The target is an SRPBCC domain-containing protein from Miniimonas arenae: MAHEGSDGTGDVPGGAPGSDATGSDVAEMIVAVAAPLASVRAAWTSEGMASWWWPMFGDTTYDFAPAVGRSWRIATAEGGFGARGEFLDVDEDLIVLTWWWETDEDQTEADTVTVSFALGVGETQVHVAHRARPAALADLREGWLDCLERLAAQY

The starting design is a 90-residue minibinder: SRRREVVREFLREMIEEFEGDDSADGREFRRLIEAVRTSGDVDEATRPVVRFIREKYLGAFKEFFRSKGVPFNRPQVMIDLYRLIRELRQ

Predicted structure:
């Protein structure tokens, strides 16, 4: 499988906690959206995500309705990939979910994603924290920022 | 990004390889690429090219990435592929 060695080990001698660069297991992304929190939060639904998540494929299906214990799935046969999971916590300013790639043979446990919405001056800050194996983090960060930039551009 | 550059290189080489290829695959690929360049609906024309590559050349695509030392993260690679094929319109 692929290696994401660009963020390699931080060759810090004497390796106490925090010493190894590849020891990080979370990708974090923050974007500002020029809209009220309730409006931005509402885009995280089956209908809302179709415009900003994977709109480039004509057959992407979205089953994403945040509620604790509910399953979710977004997938595209045209792209040959998909993701699924369950919602662990849901509130007006928070979505926590598990994440399985349907095509990643190296994934042996669910990723965990936390999406937080914070009110700012004239904007809502969306913070995504995606916990996964270190080798996946660079691509996850890039993919999330691509989607989040499209979300922000809608307002 | 390095991933997007590898996708672009693969696509360029594939187009060049099939330019004079009279096999069924070569003829179909050229037809699909021409549709991207000329269609009134570029997205409808792009999807069959992505499907052709996924169905018939995914192995070669993965091997190309391996030869460049770049990880094949399938979702991001396929999104890049779609975008770069679409750009052939221009």
């Amino acid at each position: 499988m692929a290696h994401e060695g660009s963020d390699g080990t931080g060759d810090v001698p004497g390796g106490a906690p925090g010493s190894d660069a590849t020891g990080s297991d979370v990708a974090e992304m923050i974007v500002a959206v020029a809209a009220p929190l309730a409006s931005v939060r509402a885009a995280w639904t089956s209908e809302g995500m179709a415009s900003w998540w994977w709109p480039m494929f004509g057959d992407t299906t979205y089953d994403f309705a945040p509620a604790v214990g509910r399953s979710w799935r977004i997938a595209t046969a045209e792209g040959g990939f998909g993701a699924r999971g369950e919602f662990l916590d849901v509130d007006e300013d928070l979505i926590v979910l598990t994440w399985w790639w349907e095509t990643d043979e190296d994934q042996t446990e669910a990723d965990t994603v936390t999406v937080s919405f914070a009110l700012g001056v004239g904007e809502t800050q969306v913070h995504v924290a995606h916990r996964a194996r270190p080798a996946a983090l660079a691509d996850l960060r890039e993919g999330w920022l691509d989607c989040l930039e499209r979300l922000a551009a809608q307002y | 990004s390095r991933r997007r550059e590898v996708v672009r290189e693969f696509l360029r080489e594939m187009i060049e390889e099939f330019e004079g290829d009279d096999s069924a695959d070569g003829r179909e690929f050229r037809r699909l690429i021409e549709a991207v360049r000329t269609s009134g609906d570029v997205d409808e024309a792009t999807r069959p090219v992505v499907r052709f590559i996924r169905e018939k050349y995914l192995g070669a695509f993965k091997e190309f990435f391996r030869s460049k030392g770049v990880p094949f993260n399938r979702p991001q690679v396929m999104i890049d592929l779609y975008r770069l094929i679409r750009e052939l319109r221009q």

The target site combines an acidic helical face (Asp139, Glu142 and Asp146, with Arg150 nearby), a hydrophobic patch (Met56, Phe57, Phe81 and Trp101), and a turn from Ala77 to Gly80 that exposes backbone atoms. The binder meets it mainly with helices 3 and 4, plus Arg3 from helix 1.

All structures and binding outcomes here come from computation, and none has been measured. Each mutant is compared with the baseline, the best design up to that point. Residues belong to the binder unless identified as the target's.

## Mutant 1: positions 54 and 76

What happens when Arg54 goes to Asn in helix 3 and Gln76 to Met in helix 4?

Result: Binding is predicted to improve greatly, and both swaps enter the baseline. Arg54 hydrogen bonds to the backbone of target Ala77 and Glu78, while Asn only grazes that turn. Gln76 rests on target Asp139 alone, but Met extends to Glu142 and Gly143. Broader packing along the target helix may explain the gain, though the swaps are not tested separately.

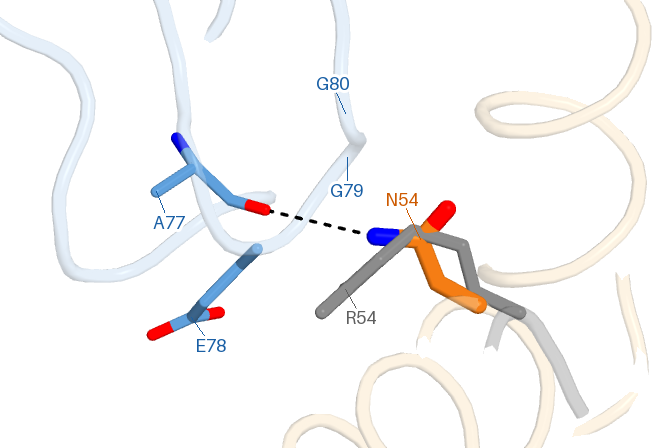
Arg54 to Asn beside target Ala77 to Gly80, with the old side chain gray, the new one orange and target residues blue. The close-ups each come from a single predicted structure, whose polar contacts are dashed; only those that persist from model to model count as bonds in the text.

## Mutant 2: positions 79 and 82

How does helix 4 take Ile79 to Tyr with Tyr82 to Val?

Result: The pair is predicted to impair binding severely. Ile79 lies against target Met56, Phe57 and Phe81. Tyr keeps Met56 but trades the aromatic contacts for a hydrogen bond to target Asp146, while Val82 touches target Met56 and Phe57. An exposed polar bond may be poor payment for lost hydrophobic packing.

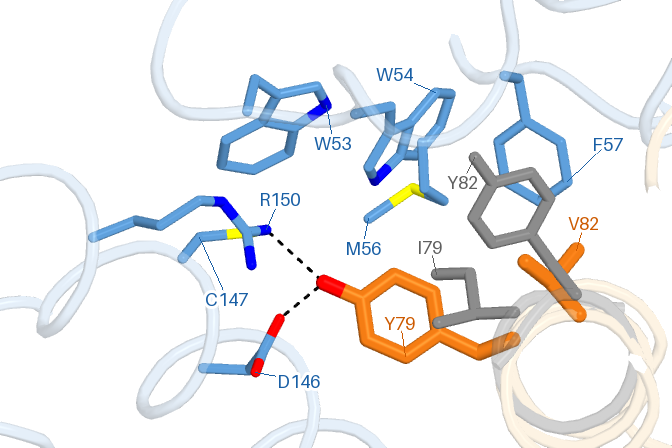
Ile79 to Tyr and Tyr82 to Val, with target residues including Met56, Phe57 and Asp146.

## Mutant 3: positions 73 and 83

What follows from Asn73 to Thr, in the loop before helix 4, and Arg83 to Gly, within that helix?

Result: Predicted binding is greatly impaired. Thr preserves the hydrogen bond from position 73 to target Asp139. Gly, however, gives up Arg83's salt bridge with target Asp146 and can destabilize a helix. Those costs seem to outweigh any relief from removing a positive charge near target Arg150.

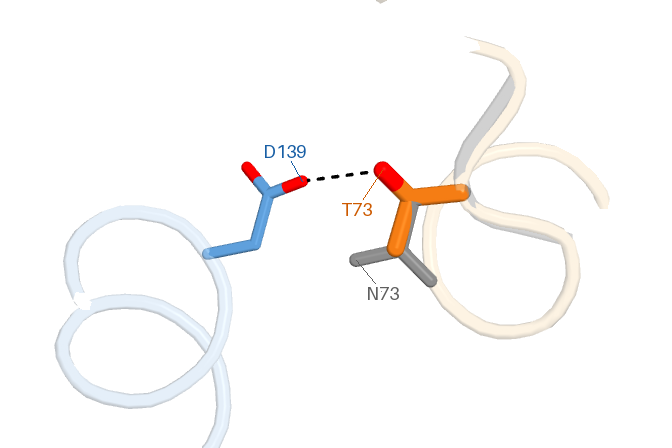
Asn73 to Thr beside target Asp139.

## Mutant 4: positions 47 and 82

What about Arg47 to Gly in helix 3, together with Tyr82 to Phe?

Result: This mutant is predicted to improve binding and becomes the baseline. Gly gives up Arg47's hydrogen bond to the backbone of target Met56 and its packing on Gly58 and Glu78. Phe82 covers target Phe57 as well as Met56. The binder shifts, bringing Val50 onto target Phe57 and letting Asn54 bond to the backbone of target Glu78 and Gly79. Shedding bulk and a hydroxyl may seat it better on the hydrophobic patch.

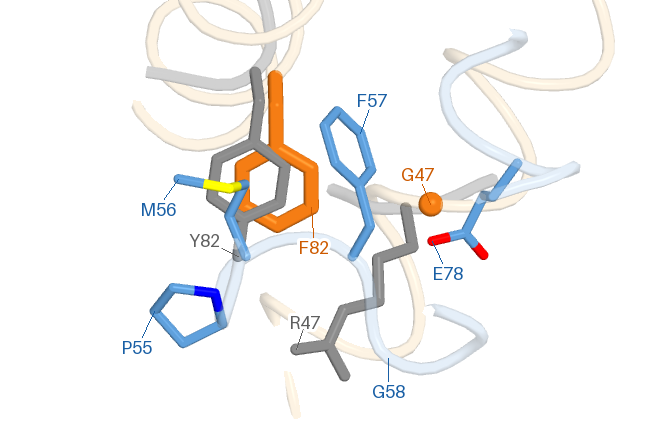
Arg47 to Gly and Tyr82 to Phe, with target Pro55 to Gly58 and Glu78.

## Mutant 5: positions 74 and 76

How do Arg74 to Phe and Met76 to Phe fare in helix 4?

Result: A large impairment of binding is predicted. Phe74 packs on target Gly80, Phe81 and Thr103, but its ring cannot replace Arg's hydrogen bond to the Gly80 backbone. Phe76 turns toward target Trp101 and Leu140, leaving Glu142 and Gly143. Rigid rings may fit poorly where flexible chains follow the surface.

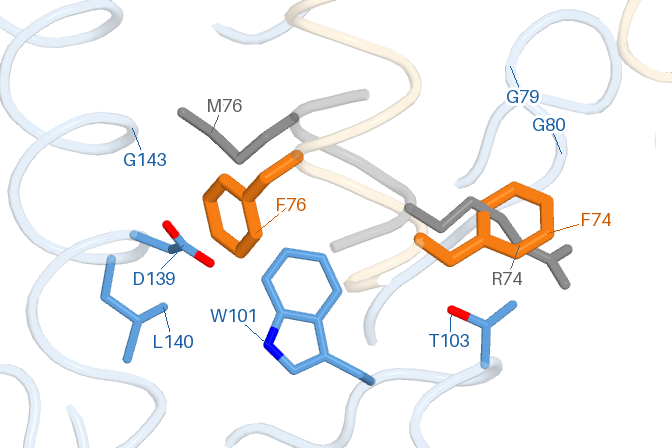
Arg74 to Phe and Met76 to Phe, with target residues including Gly80, Trp101, Thr103 and Asp139.

## Mutant 6: positions 82 and 83

What is the effect of Phe82 to Met with Arg83 to Glu?

Result: These swaps are predicted to impair binding. Met still touches target Met56 and Phe57, though without a flat ring to lay against them. Glu83 might be expected to pair with target Arg150, but it finds no lasting partner, and the salt bridge to target Asp146 disappears. Either change could contribute.

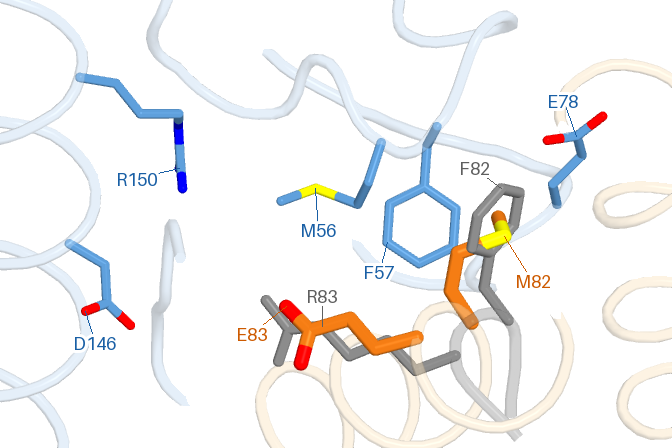
Phe82 to Met and Arg83 to Glu, with target residues including Met56, Phe57, Asp146 and Arg150.

## Mutant 7: positions 3 and 59

What comes of Arg3 to Ser in helix 1, paired with Gly59 to Asp?

Result: The model predicts severely impaired binding. Arg3 forms salt bridges with target Asp139 and Glu142, which short, neutral Ser cannot replace. Binder position 59 has no stable contact with the target before or after, so the lost charge pairing is the likelier cause.

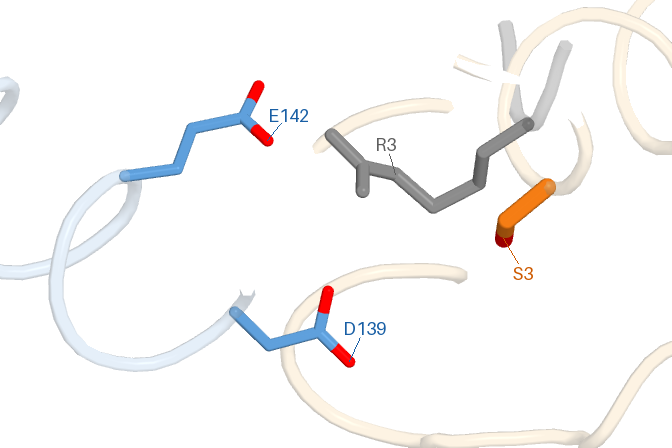
Arg3 to Ser beside target Asp139 and Glu142.

## Mutant 8: positions 50 and 83

How does the binder respond to Val50 to Pro in helix 3 and Arg83 to Ile?

Result: Binding is predicted to be heavily impaired. Position 50 loses its contact with target Phe57, and Ile83 cannot pair with target Asp146. The binder moves, also breaking Arg3's bridge to target Asp139. Proline may distort the helix, compounding the direct losses.

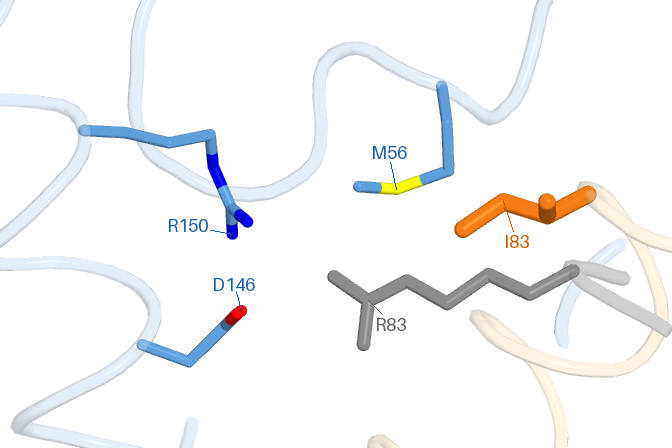
Arg83 to Ile, with target Met56, Asp146 and Arg150.

## Mutant 9: positions 51 and 79

What do Arg51 to Ser, in helix 3, and Ile79 to Phe do together?

Result: They are predicted to impair binding sharply. Ser still touches target Glu78 but loses Arg51's salt bridge to target Asp59. Phe79 leaves target Met56 for Trp54, Phe81 and Trp101. That looks attractive, but the binder shifts, and Asn73 loses its hydrogen bond to target Asp139. The ring may fit only at the expense of neighboring contacts.

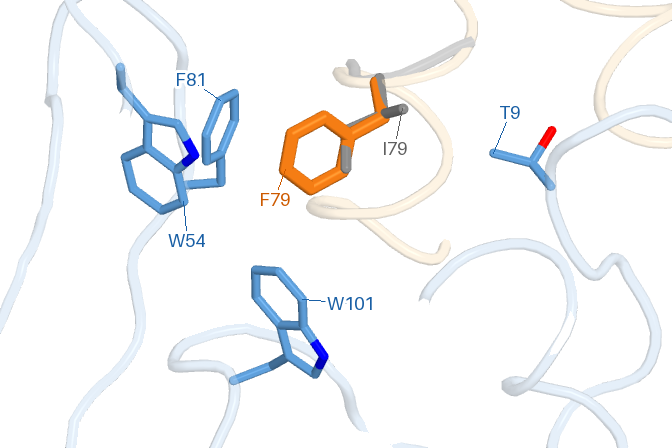
Ile79 to Phe near target Trp54, Phe81 and Trp101, with the old binder overlaid on the new pose.

## Mutant 10: positions 54 and 79

What if Asn54 goes to Asp and Ile79 to His?

Result: Predicted binding is drastically impaired. The mutant's placement is too uncertain for its contacts to be interpreted. On chemical grounds, Asp lacks the amide donor with which Asn54 can bond to the target's backbone and brings negative charge near target Glu78. His is also more polar than the Ile that rests on target Met56.

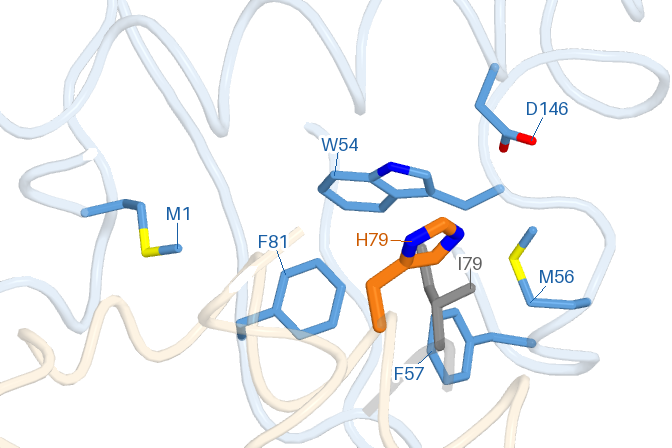
Ile79 to His, with target residues including Met56, Phe57 and Phe81.

## Mutant 11: positions 54 and 74

Where do Asn54 to Ser and Arg74 to Ser lead?

Result: The prediction is a large impairment of binding. Ser54 keeps the hydrogen bond to target Glu78's backbone but loses the one to Gly79. Ser74 no longer bonds to target Gly80, and the binder shifts. Ser can donate a hydrogen bond, but here it appears to lack the reach.

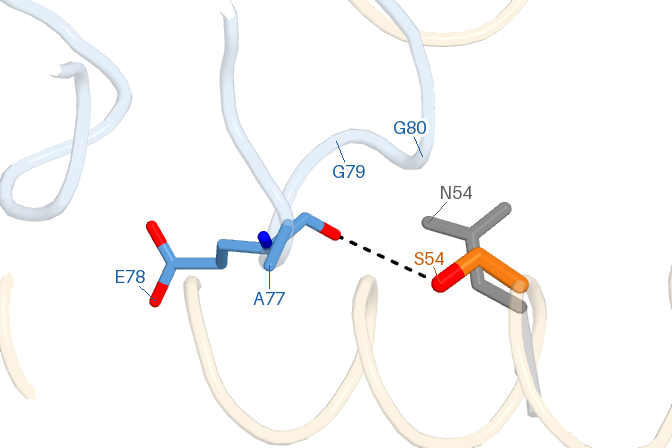
Asn54 to Ser beside target Ala77 to Gly80.

## Mutant 12: positions 51 and 76

What happens with Arg51 to Phe and a return from Met76 to Gln?

Result: This combination is predicted to impair binding. Phe51 packs on target Ala77 and Glu78 but forfeits the bridge to target Asp59. Gln76 retreats to target Asp139 alone, reversing the spread seen in mutant 1. That supports Met at 76, although the lost bridge may share responsibility.

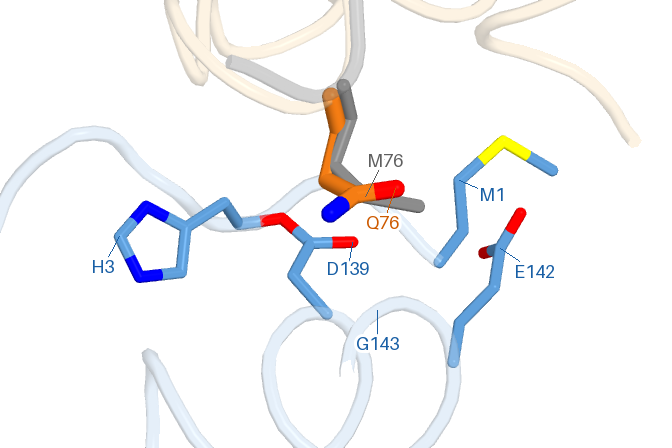
Met76 to Gln, with target residues including Asp139, Glu142 and Gly143.

## Mutant 13: positions 74 and 82

How does Arg74 to Pro fare alongside Phe82 back to Tyr?

Result: Binding is predicted to be far weaker. Pro retains contact with target Thr103 but has no donor for the Gly80 backbone. Tyr82 touches the same target residues as Phe, while the binder shifts and Val50 leaves target Phe57. The missing bond at 74 is a plausible cause, as with Phe and Ser there.

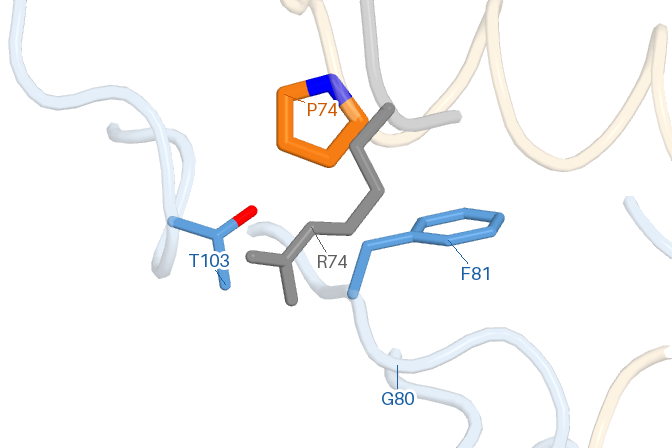
Arg74 to Pro, with target Gly80, Phe81 and Thr103.

## Mutant 14: positions 51 and 82

What results from Arg51 to Ile with Phe82 to Leu?

Result: Severe impairment of binding is predicted. Ile51 keeps contact with target Glu78 but, like Ser and Phe, cannot form the bridge to target Asp59. Leu82 still meets target Met56 and Phe57, yet the binder moves and Val50 loses its packing. Touching the same residues need not mean fitting them equally well.

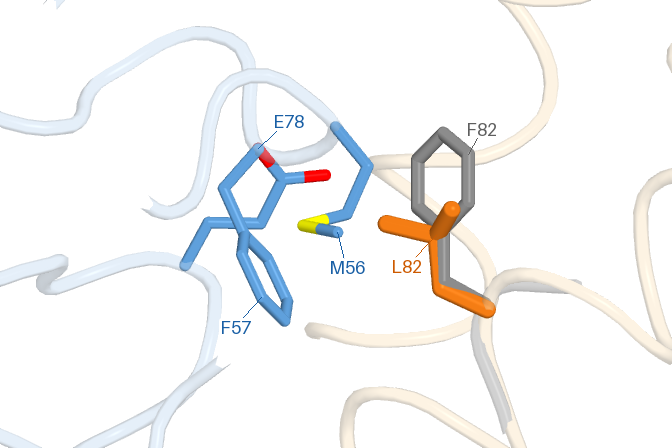
Phe82 to Leu, with target Met56, Phe57 and Glu78.

## Mutant 15: positions 48 and 74

What is the effect of Pro48 to Val in helix 3 with Arg74 to Lys?

Result: The pair is predicted to improve binding and joins the baseline. Lys preserves the hydrogen bond to target Gly80 and the contact with Thr103, while adding packing on Gly80. Val48, like Pro, only brushes target Glu78, so any benefit may come from a more regular helix. Asn54 loses its hydrogen bonds to the target's backbone, suggesting that they are dispensable.

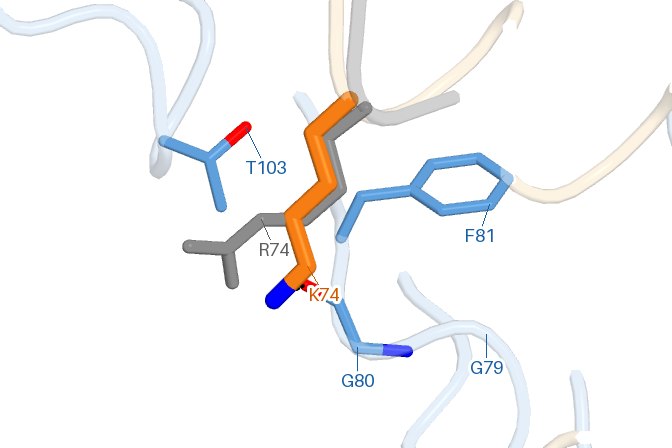
Arg74 to Lys, with target Gly79, Gly80, Phe81 and Thr103.

## Mutant 16: positions 50 and 76

How do Val50 to Leu and Met76 to Lys compare with this baseline?

Result: They are predicted to impair binding greatly. Leu50 keeps target Phe57 and reaches target Glu78, which Arg51 stops packing against. Lys76 retains Met's contacts and adds a salt bridge to target Glu142. These contacts do not readily explain the drop, though crowding by Leu or partial burial of Lys's charge could contribute.

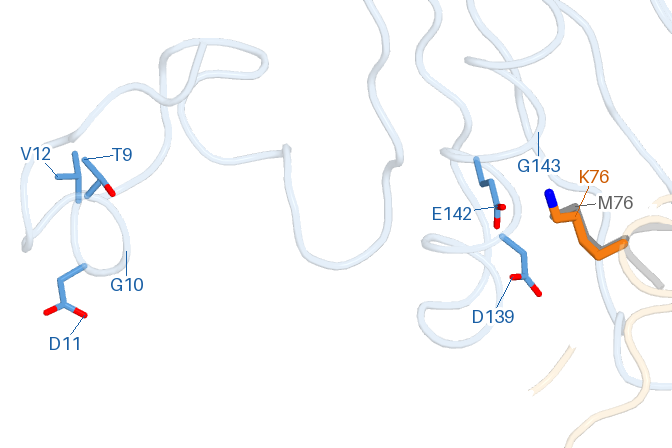
Met76 to Lys, with target residues including Asp139, Glu142 and Gly143.

## Mutant 17: positions 43 and 76

What follows from Asp43 to Gln in helix 3 and Met76 to Leu?

Result: Predicted binding is impaired. Asp43 has no lasting target contact, whereas Gln bonds to the backbone of target Pro55 and Met56. Leu76 keeps target Asp139 but leaves Glu142 for the target's N-terminus, and the binder shifts. Branched Leu may follow the target helix less well than Met, offsetting the new bonds.

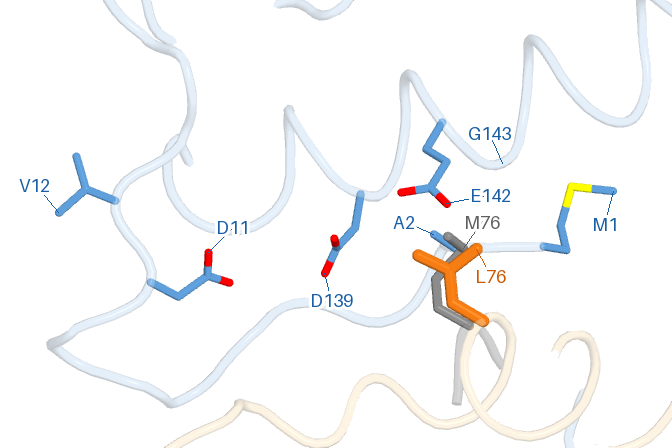
Met76 to Leu, with target residues including Met1, Ala2, Asp139 and Glu142.

## Mutant 18: positions 47 and 73

What about Gly47 back to Arg, together with Asn73 to Asp?

Result: The swaps are predicted to impair binding severely. Arg47 regains its bond to target Met56's backbone and bridges to target Glu78, but the binder shifts, separating Val50 from target Phe57 and Arg51 from target Asp59. Asp73 loses Asn's hydrogen bonds to target Asp7 and Asp139 and places like charges together. Both repulsion and displacement probably matter.

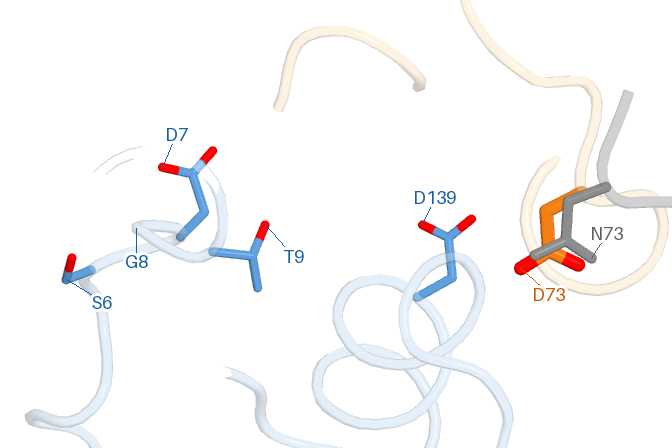
Asn73 to Asp, with target Ser6 to Thr9 and Asp139.

## What the predictions favor

The best design is mutant 15: SRRREVVREFLREMIEEFEGDDSADGREFRRLIEAVRTSGDVDEATGVVVRFINEKYLGAFKEFFRSKGVPFNKPMVMIDLFRLIRELRQ

It carries Arg47 to Gly, Pro48 to Val, Arg54 to Asn, Arg74 to Lys, Gln76 to Met and Tyr82 to Phe. It is predicted to bind far better than the starting design, through a confidently modelled interface.

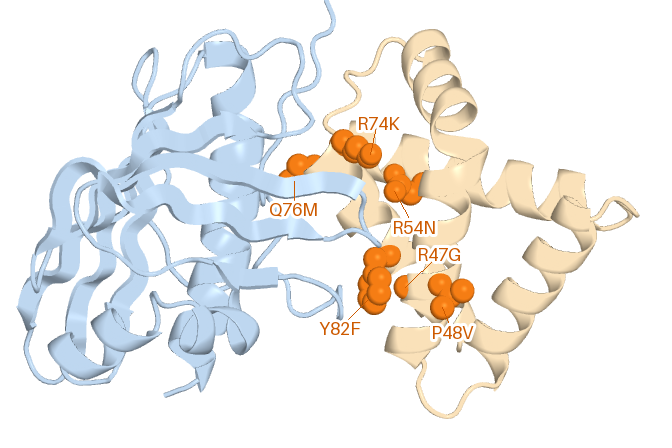
The final complex, with the target pale blue, the binder pale orange and side chains that differ from the start as orange spheres.

Because swaps come in pairs, individual preferences remain inferences. On the target's hydrophobic patch, the predictions favor compact Val50 and Ile79 alongside aromatic Phe82. Pro75 and Met78 also pack there but are untested.

Around the patch, they favor Arg3 for target Asp139 and Glu142, Arg51 for target Asp59, and Arg83 for target Asp146. Position 73 suits a neutral hydrogen bond donor, 74 a long donor that reaches target Gly80, and 76 flexible, nonpolar Met. The best helix 3 has Gly47, Val48 and Asn54, all making little direct contact.

The predictions argue against removing those arginines, placing an acid at 73, putting a ring at 79 or introducing proline at 50 or 74. They also discourage adding contacts that move the binder away from those it already makes.